The target was an AMP-binding enzyme from Campylobacter upsaliensis, possibly a single domain of it.

Target sequence (residues cited without a prefix): ELGEIEAVLNSHEKIKNSACIFKDDKLIAFYESEEELDLKGFCKQKLPPYMIASSFVRVEKFTLNANGKIDRKILSERA

Starting antibody Fv (heavy chain H: and light chain L:, each numbered sequentially): VH: QVQLVQSGAEVRKPGASTKVSCKASGYTFTDYYMHWVRQAPGQGLEWMGIIVPEDGGTTYAQKLQGRVTMTRDTSTSTVYMELSSLRSEDTAVYYCARELKSDKTNAVAFDYWGQGTLVTVSS VL: QSVLTQPSSVSGTPGQRVTISCSGSSSNVALLGANWYQQLPGTAPKLLIYGKSYRASGVPDRFSGSKSGTSASLAISGLQSEDEADYYCAAVDYSLPDIVFGGGTKLTVL

Backbone model:
Amino acid sequence: ELGEIEAVLNSHEKIKNSACIFKDDKLIAFYESEEELDLKGFCKQKLPPYMIASSFVRVEKFTLNANGKIDRKILSERA
Amino acid sequence: QVQLVQSGAEVRKPGASTKVSCKASGYTFTDYYMHWVRQAPGQGLEWMGIIVPEDGGTTYAQKLQGRVTMTRDTSTSTVYMELSSLRSEDTAVYYCARELKSDKTNAVAFDYWGQGTLVTVSS
Amino acid sequence: QSVLTQPSSVSGTPGQRVTISCSGSSSNVALLGANWYQQLPGTAPKLLIYGKSYRASGVPDRFSGSKSGTSASLAISGLQSEDEADYYCAAVDYSLPDIVFGGGTKLTVL
């Protein structure tokens, strides 16, 4: 659904995977990485202003649902 | 006190270009994104694109890609919109519009608008 | 032609409550709702509502916005003759990606 944003994030050499959600009227980007990254500038160079997440939240590893895909419901609860 | 003042009405022939200016005052020019929106006579609003005054970055509407160019001059707090290869269907009122800043939502809304510039394309 | 669909016209009498619908999709209105603009004849649009329900500064609370699924709604209670105008919804469409408008709704106050 937000594949263009996630594709840009996934192009970062230190990001293993990413998932974006909308919660409380905000766009939040989660990224799986071994370290904290400053991603706002990275995204601004590659995406239109209205596709820039308002916050970037690092996870060590995404929780997967029964289908082996990122469990976005859990991300919404933790945001 | 926020004010966006646009250049005057223009008449152009098909195939020509037009360049509309929008001078901002009453706020810090480089702190807010600026959009252009047009409205053909008797028709609705159509988004044309966005410019980031701080660095000059732009994104244009899909239908106008390749024909529209937006620029700015930070020393005069002015944005410009140039539309090339004009056709009769480009006849419209062209508005500049400032993007509202909100810490509550990522929604993109326009809180102040210029007075509009009529561009007429006729042979 | 408009990505967002609005009725072409709506009418009401003074004091009544009217609603204007904006039908979008999962790639636009469903995500952050719609913004709403009022346009009086011969003037630039004026922001009323942004996001799903936030009111712009100086807009009376008889104007309200809401979102349900892929649709947004503008409600005007206590209808007044000066509310007669064209009303537009707008949203970011994340699949294009562009900002998109509805076709507009003419509100007539009888």

All structures and binding changes described here were predicted by a computational model, and none was observed experimentally.

The first variant changed L:Tyr94 to Pro and L:Pro97 to Met in CDR-L3. The tyrosine had contacted Leu2, Phe22 and Met51 and hydrogen-bonded to the Tyr50 backbone, while the proline lay against Tyr50 and Met51 and bonded to Tyr50 through its backbone. The predicted effect was strongly negative. No reliable binding arrangement emerged, perhaps because moving a proline reshaped the loop as an aromatic ring was lost.

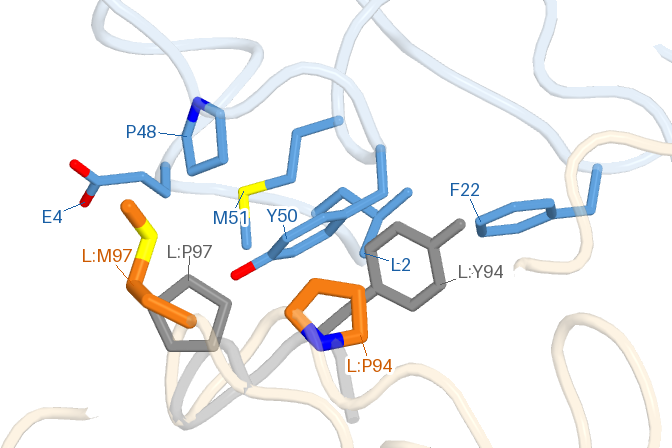
L:Tyr94 to Pro and L:Pro97 to Met near Leu2, Phe22, Tyr50 and Met51, with old side chains gray, new ones orange and target residues blue. Here and below, any dashes link polar atoms that lie close in one sampled model; some don't hold up in repeat predictions, and the text doesn't count them.

Next came H:Ile50 to Phe, at a contact with Pro49, together with L:Leu32 to Met, beside Phe22 and Asp25. This variant came out far behind the starting design in the prediction and could not be placed with confidence. Both side chains stayed hydrophobic, so their shape may have been the problem.

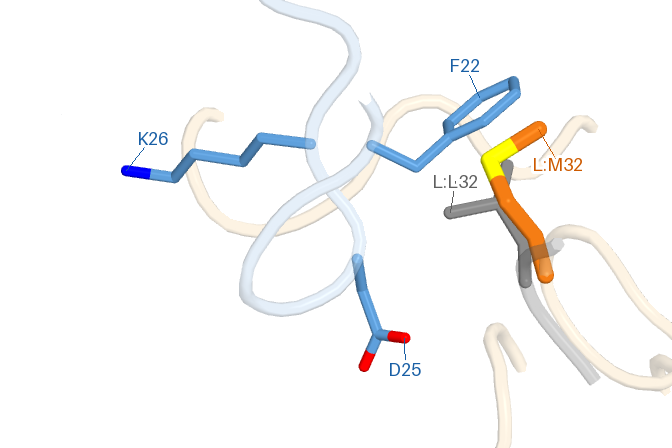
L:Leu32 to Met with Phe22, Asp25 and Lys26.

In CDR-L2, L:Lys52 only grazed Asp25 and was changed to Arg. The modelled interaction got stronger, and this became the working design. The arginine formed a salt bridge with Asp25, probably because its longer, broader charged group reached the carboxylate more easily. Elsewhere, H:Asn106 gained a hydrogen bond to the Ile52 backbone and H:Val108 met Tyr50.

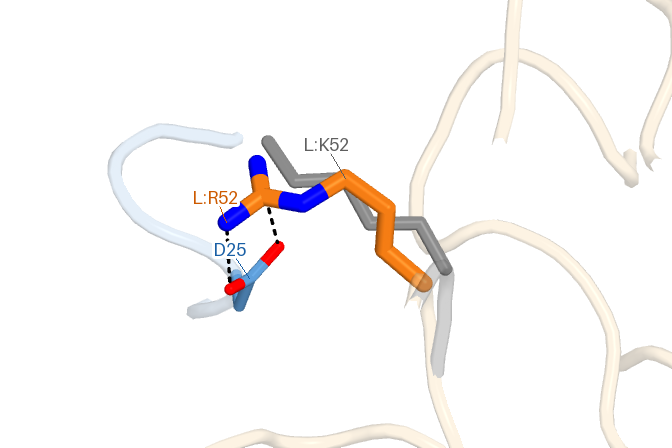
L:Lys52 to Arg with Asp25.

L:Tyr94 to His was then paired with L:Ile99 to Leu. The tyrosine had spanned Leu2, Phe22 and Met51, whereas the isoleucine merely brushed Tyr50. The modelled interface deteriorated sharply. Histidine kept the nonpolar neighbours but lost the bond to the Tyr50 backbone, leucine made no lasting contact, and CDR-H3 loosened at Asp25 and Ile52. A smaller, more polar ring may have covered the hydrophobic patch less well.

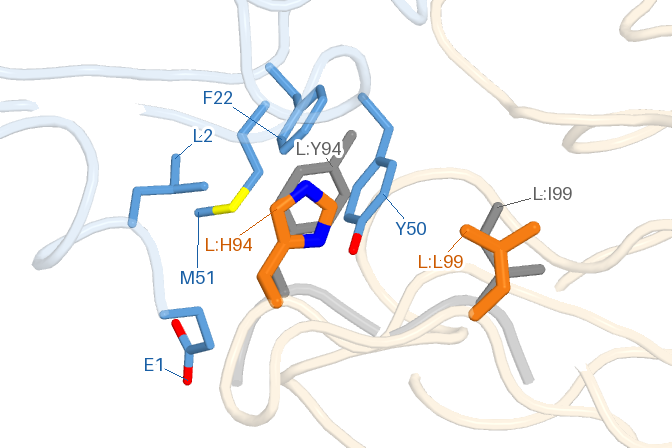
L:Tyr94 to His and L:Ile99 to Leu with Leu2, Phe22, Tyr50 and Met51.

Another variant combined H:Asn106 to Ile with L:Leu32 to Thr. The asparagine, in CDR-H3, had hydrogen-bonded to Ser54 and the backbones of Asp25, Leu27 and Ile52, and the leucine had touched Phe22 and Asp25. The pair was predicted to be harmful. Isoleucine reached Phe22 and kept the main-chain bond to Asp25 but gave up the other bonds, while threonine and H:Thr105 no longer rested against Asp25. Added nonpolar contact apparently did not offset these losses.

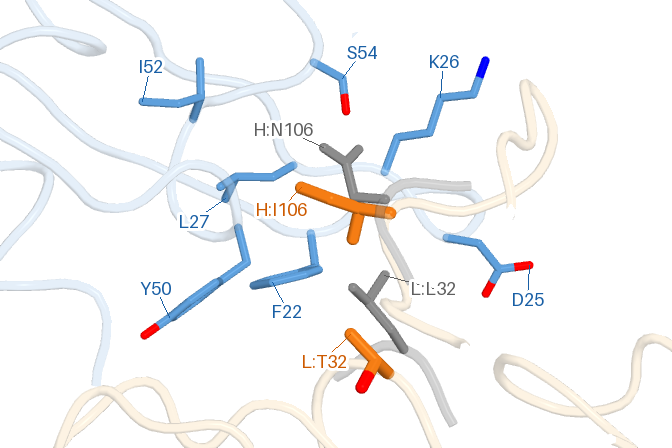
H:Asn106 to Ile and L:Leu32 to Thr with Phe22, Asp25, Leu27, Ile52 and Ser54.

L:Val92, which sat against Tyr50, was changed to Pro. The modelled interaction became much weaker. Proline still touched Tyr50, now joined by L:Ile99, and H:Asn106 lost its bond to Ile52. These shifts hardly explained so large a drop, but proline may have strained the CDR-L3 backbone.

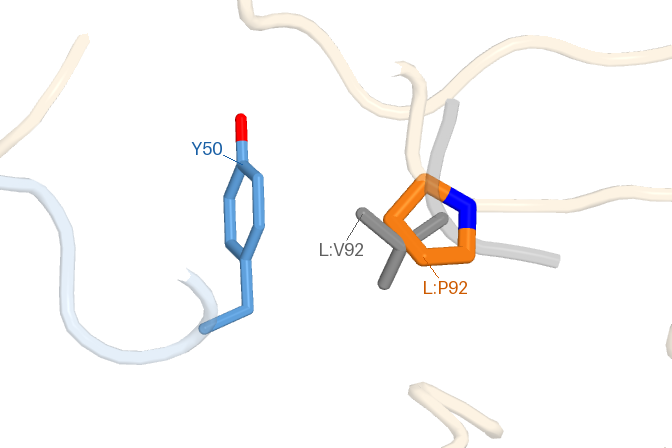
L:Val92 to Pro with Tyr50.

H:Asp103 to Ser and L:Leu31 to Ile were tested together, the aspartate having bonded to Lys26 through its backbone and the leucine having contacted Phe22. In the prediction, the variant fell far behind the working design. Both contacts survived, but H:Asn106 lost Ile52, H:Val108 left Tyr50, and L:Tyr94 lost its hydrogen bond. Removing a negative charge near Lys26 was one possible cause.

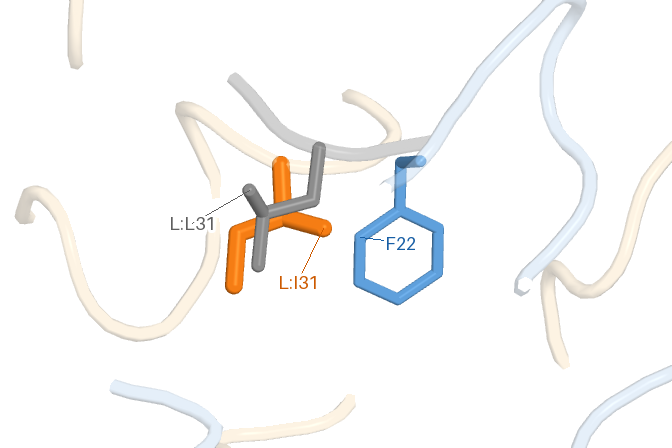
L:Leu31 to Ile with Phe22.

The following variant carried H:Thr105 to Gln and L:Val92 to Asp. The threonine had lain against Asp25 and bonded to its backbone, and the valine had flanked Tyr50. The predicted effect was severely negative, with no dependable model of the complex. A carboxylate pressed against an aromatic ring would be costly, although the longer glutamine could also have interfered.

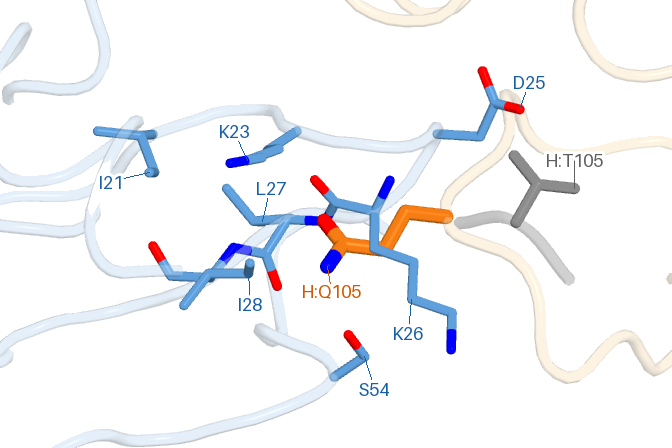
H:Thr105 to Gln, overlaid on the working design's pose, with Asp25, Lys26 and Leu27.

L:Leu31 to Lys, beside Phe22, was combined with L:Ile99 to Tyr, at the fringe of Tyr50. The modelled interface improved, and both changes were carried forward. Lysine kept the Phe22 contact and added a salt bridge to Glu1, plausibly using its hydrocarbon stem for one and its charged tip for the other. The tyrosine had no consistent target partner, and its contribution was unresolved. The gain came despite lost bonds from H:Asn106 to Ile52 and from L:Tyr94 to Tyr50.

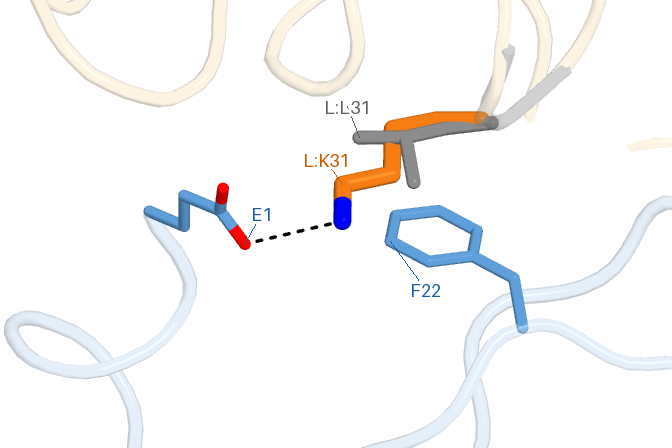
L:Leu31 to Lys with Glu1 and Phe22.

Two CDR-H3 side chains were then lengthened, H:Asp103 to Glu and H:Asn106 to Gln. The aspartate had made a backbone bond to Lys26, and the asparagine had bonded to Asp25, Leu27 and Ser54. This variant came out ahead in the prediction and became the working design. Those bonds persisted, and glutamine also fitted against Ser54 and bonded to the Ile52 backbone, suggesting that a longer amide suited the site. Meanwhile, H:Thr105 lost its bond to Asp25, H:Val108 left Tyr50, and L:Arg52 sat less closely against Asp25 while keeping its salt bridge.

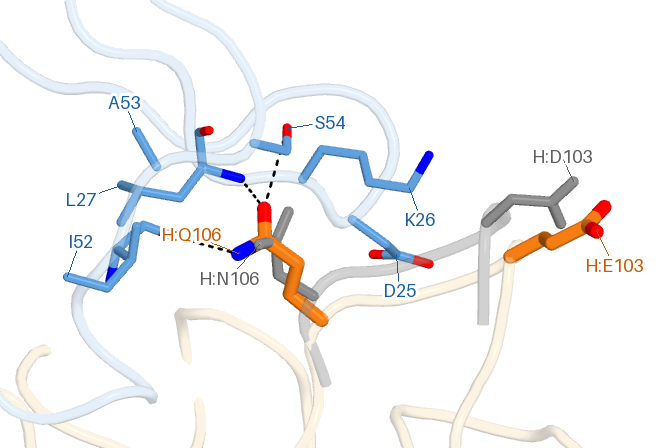
H:Asp103 to Glu and H:Asn106 to Gln with Asp25, Lys26, Leu27, Ile52 and Ser54.

L:Tyr94 to Thr was tested alone, replacing the ring that covered Leu2, Phe22 and Met51. It was predicted to be very harmful. Threonine made only a glancing contact with Met51, and new heavy-chain contacts at Tyr50 and Asp25 did not compensate. This isolated change suggested that the patch needed a large side chain to cover it.

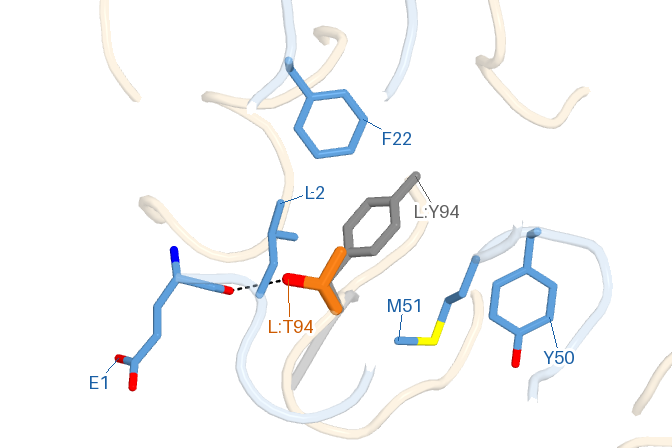
L:Tyr94 to Thr with Leu2, Phe22, Tyr50 and Met51.

L:Arg52 to Leu and L:Tyr94 to Asp replaced, respectively, the salt-bridge partner of Asp25 and the ring over Leu2, Phe22 and Met51. The modelled interface deteriorated badly, and the antibody's position became uncertain. A nonpolar group now stood where an acid had been paired, and an acid where hydrophobic residues had been covered, so either mismatch could have been responsible.

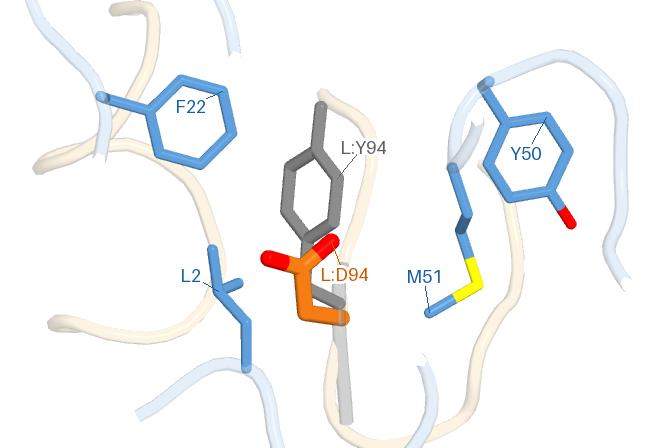
L:Tyr94 to Asp, overlaid on the working design's pose, with Leu2, Phe22 and Met51.

In CDR-L1, L:Lys31 to Leu accompanied L:Leu32 to Asn. Both old residues had touched Phe22, and L:Leu32 also Asp25; the lysine's bridge to Glu1 was no longer evident in the working design. The predicted effect was heavily negative, and no convincing complex was obtained. Since leucine had been accommodated at L:31 earlier, the polar asparagine beside Phe22 was the likelier cause.

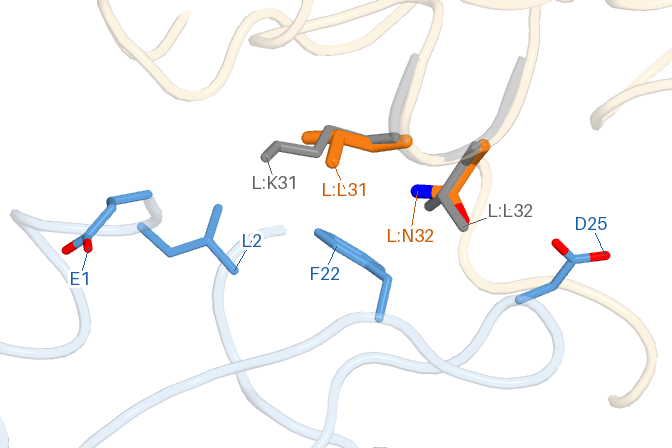
L:Lys31 to Leu and L:Leu32 to Asn, overlaid on the working design's pose, with Glu1, Phe22 and Asp25.

H:Tyr33, a CDR-H1 neighbour of Pro49, was changed to Lys. The change was predicted to be harmless but brought no clear gain, and it was not kept. Lysine maintained the Pro49 contact, its hydrocarbon stem presumably standing in for the ring.

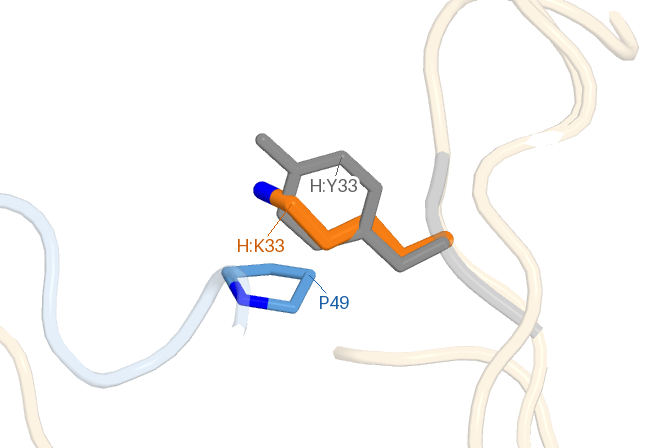
H:Tyr33 to Lys with Pro49.

H:Thr105 to His, next to Asp25, was paired with L:Pro97 to Ile, where the proline had touched Met51 and made a backbone bond to Tyr50. The modelled interaction got far weaker. Yet the old contacts remained, histidine bonded to Asp25, and isoleucine reached Glu4. The contacts thus offered no explanation, though CDR-L3 may have depended on the proline's rigidity.

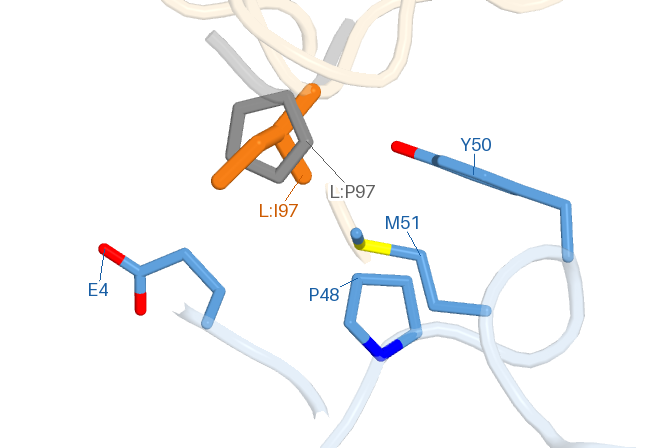
L:Pro97 to Ile with Glu4, Tyr50 and Met51.

H:Glu103 to Ser and H:Thr105 to Tyr altered the residues that bonded to Lys26 through the backbone and rested against Asp25, respectively. The variant came out far behind in the prediction. Both contacts held, and L:Ser27 and L:Leu32 reached Glu1 and Lys26, respectively. However, H:Gln106 lost its bond to Ser54, L:Tyr54 lost its bond to Asp25, and L:Tyr94 left Leu2. The bulky ring may have shifted the antibody, or the missing charge may have mattered.

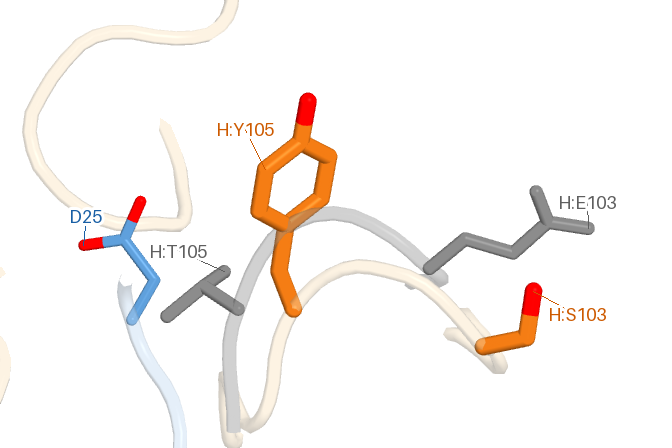
H:Glu103 to Ser and H:Thr105 to Tyr with Asp25.

The best design overall carried H:Glu103, H:Gln106, L:Lys31, L:Arg52 and L:Tyr99. It came out far ahead of the start in the prediction, with a confidently modelled interface.

Final sequence: VH: QVQLVQSGAEVRKPGASTKVSCKASGYTFTDYYMHWVRQAPGQGLEWMGIIVPEDGGTTYAQKLQGRVTMTRDTSTSTVYMELSSLRSEDTAVYYCARELKSEKTQAVAFDYWGQGTLVTVSS VL: QSVLTQPSSVSGTPGQRVTISCSGSSSNVAKLGANWYQQLPGTAPKLLIYGRSYRASGVPDRFSGSKSGTSASLAISGLQSEDEADYYCAAVDYSLPDYVFGGGTKLTVL

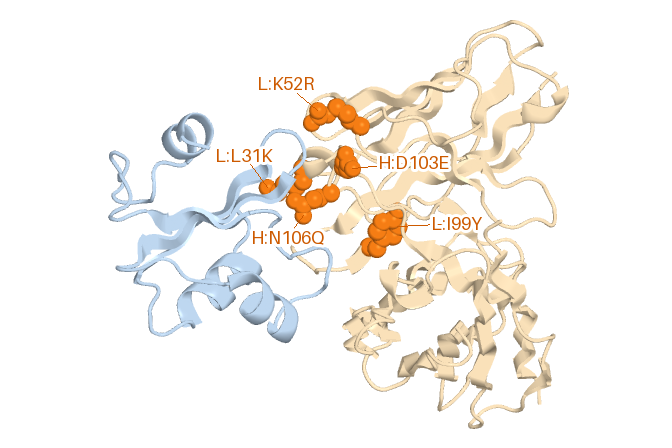
The whole final complex, with the target pale blue, the antibody pale orange and side chains differing from the start as orange spheres.

The predictions favored a binder that met Asp25 with arginine at L:52 and a hydrogen bond from L:Tyr54, and offered Leu27, Ile52 and Ser54 an amide at H:106. An acid at H:103, near Lys26, and lysine at L:31 were also favored, though neither was tested alone. The hydrophobic patch of Leu2, Phe22 and Met51 was best served by tyrosine at L:94, with leucine at L:32. Around Pro48, Pro49 and Tyr50, the best design retained H:Trp47, H:Ile50, H:Thr59, L:Val92 and L:Pro97, while H:33 accepted tyrosine or lysine.

The clearest changes to avoid, according to the model, were shrinking L:Tyr94 and placing proline at L:92. Replacing L:Pro97 or L:Leu32, enlarging H:Thr105 and putting serine at H:103 were also disfavored, but only ever in combination with another change.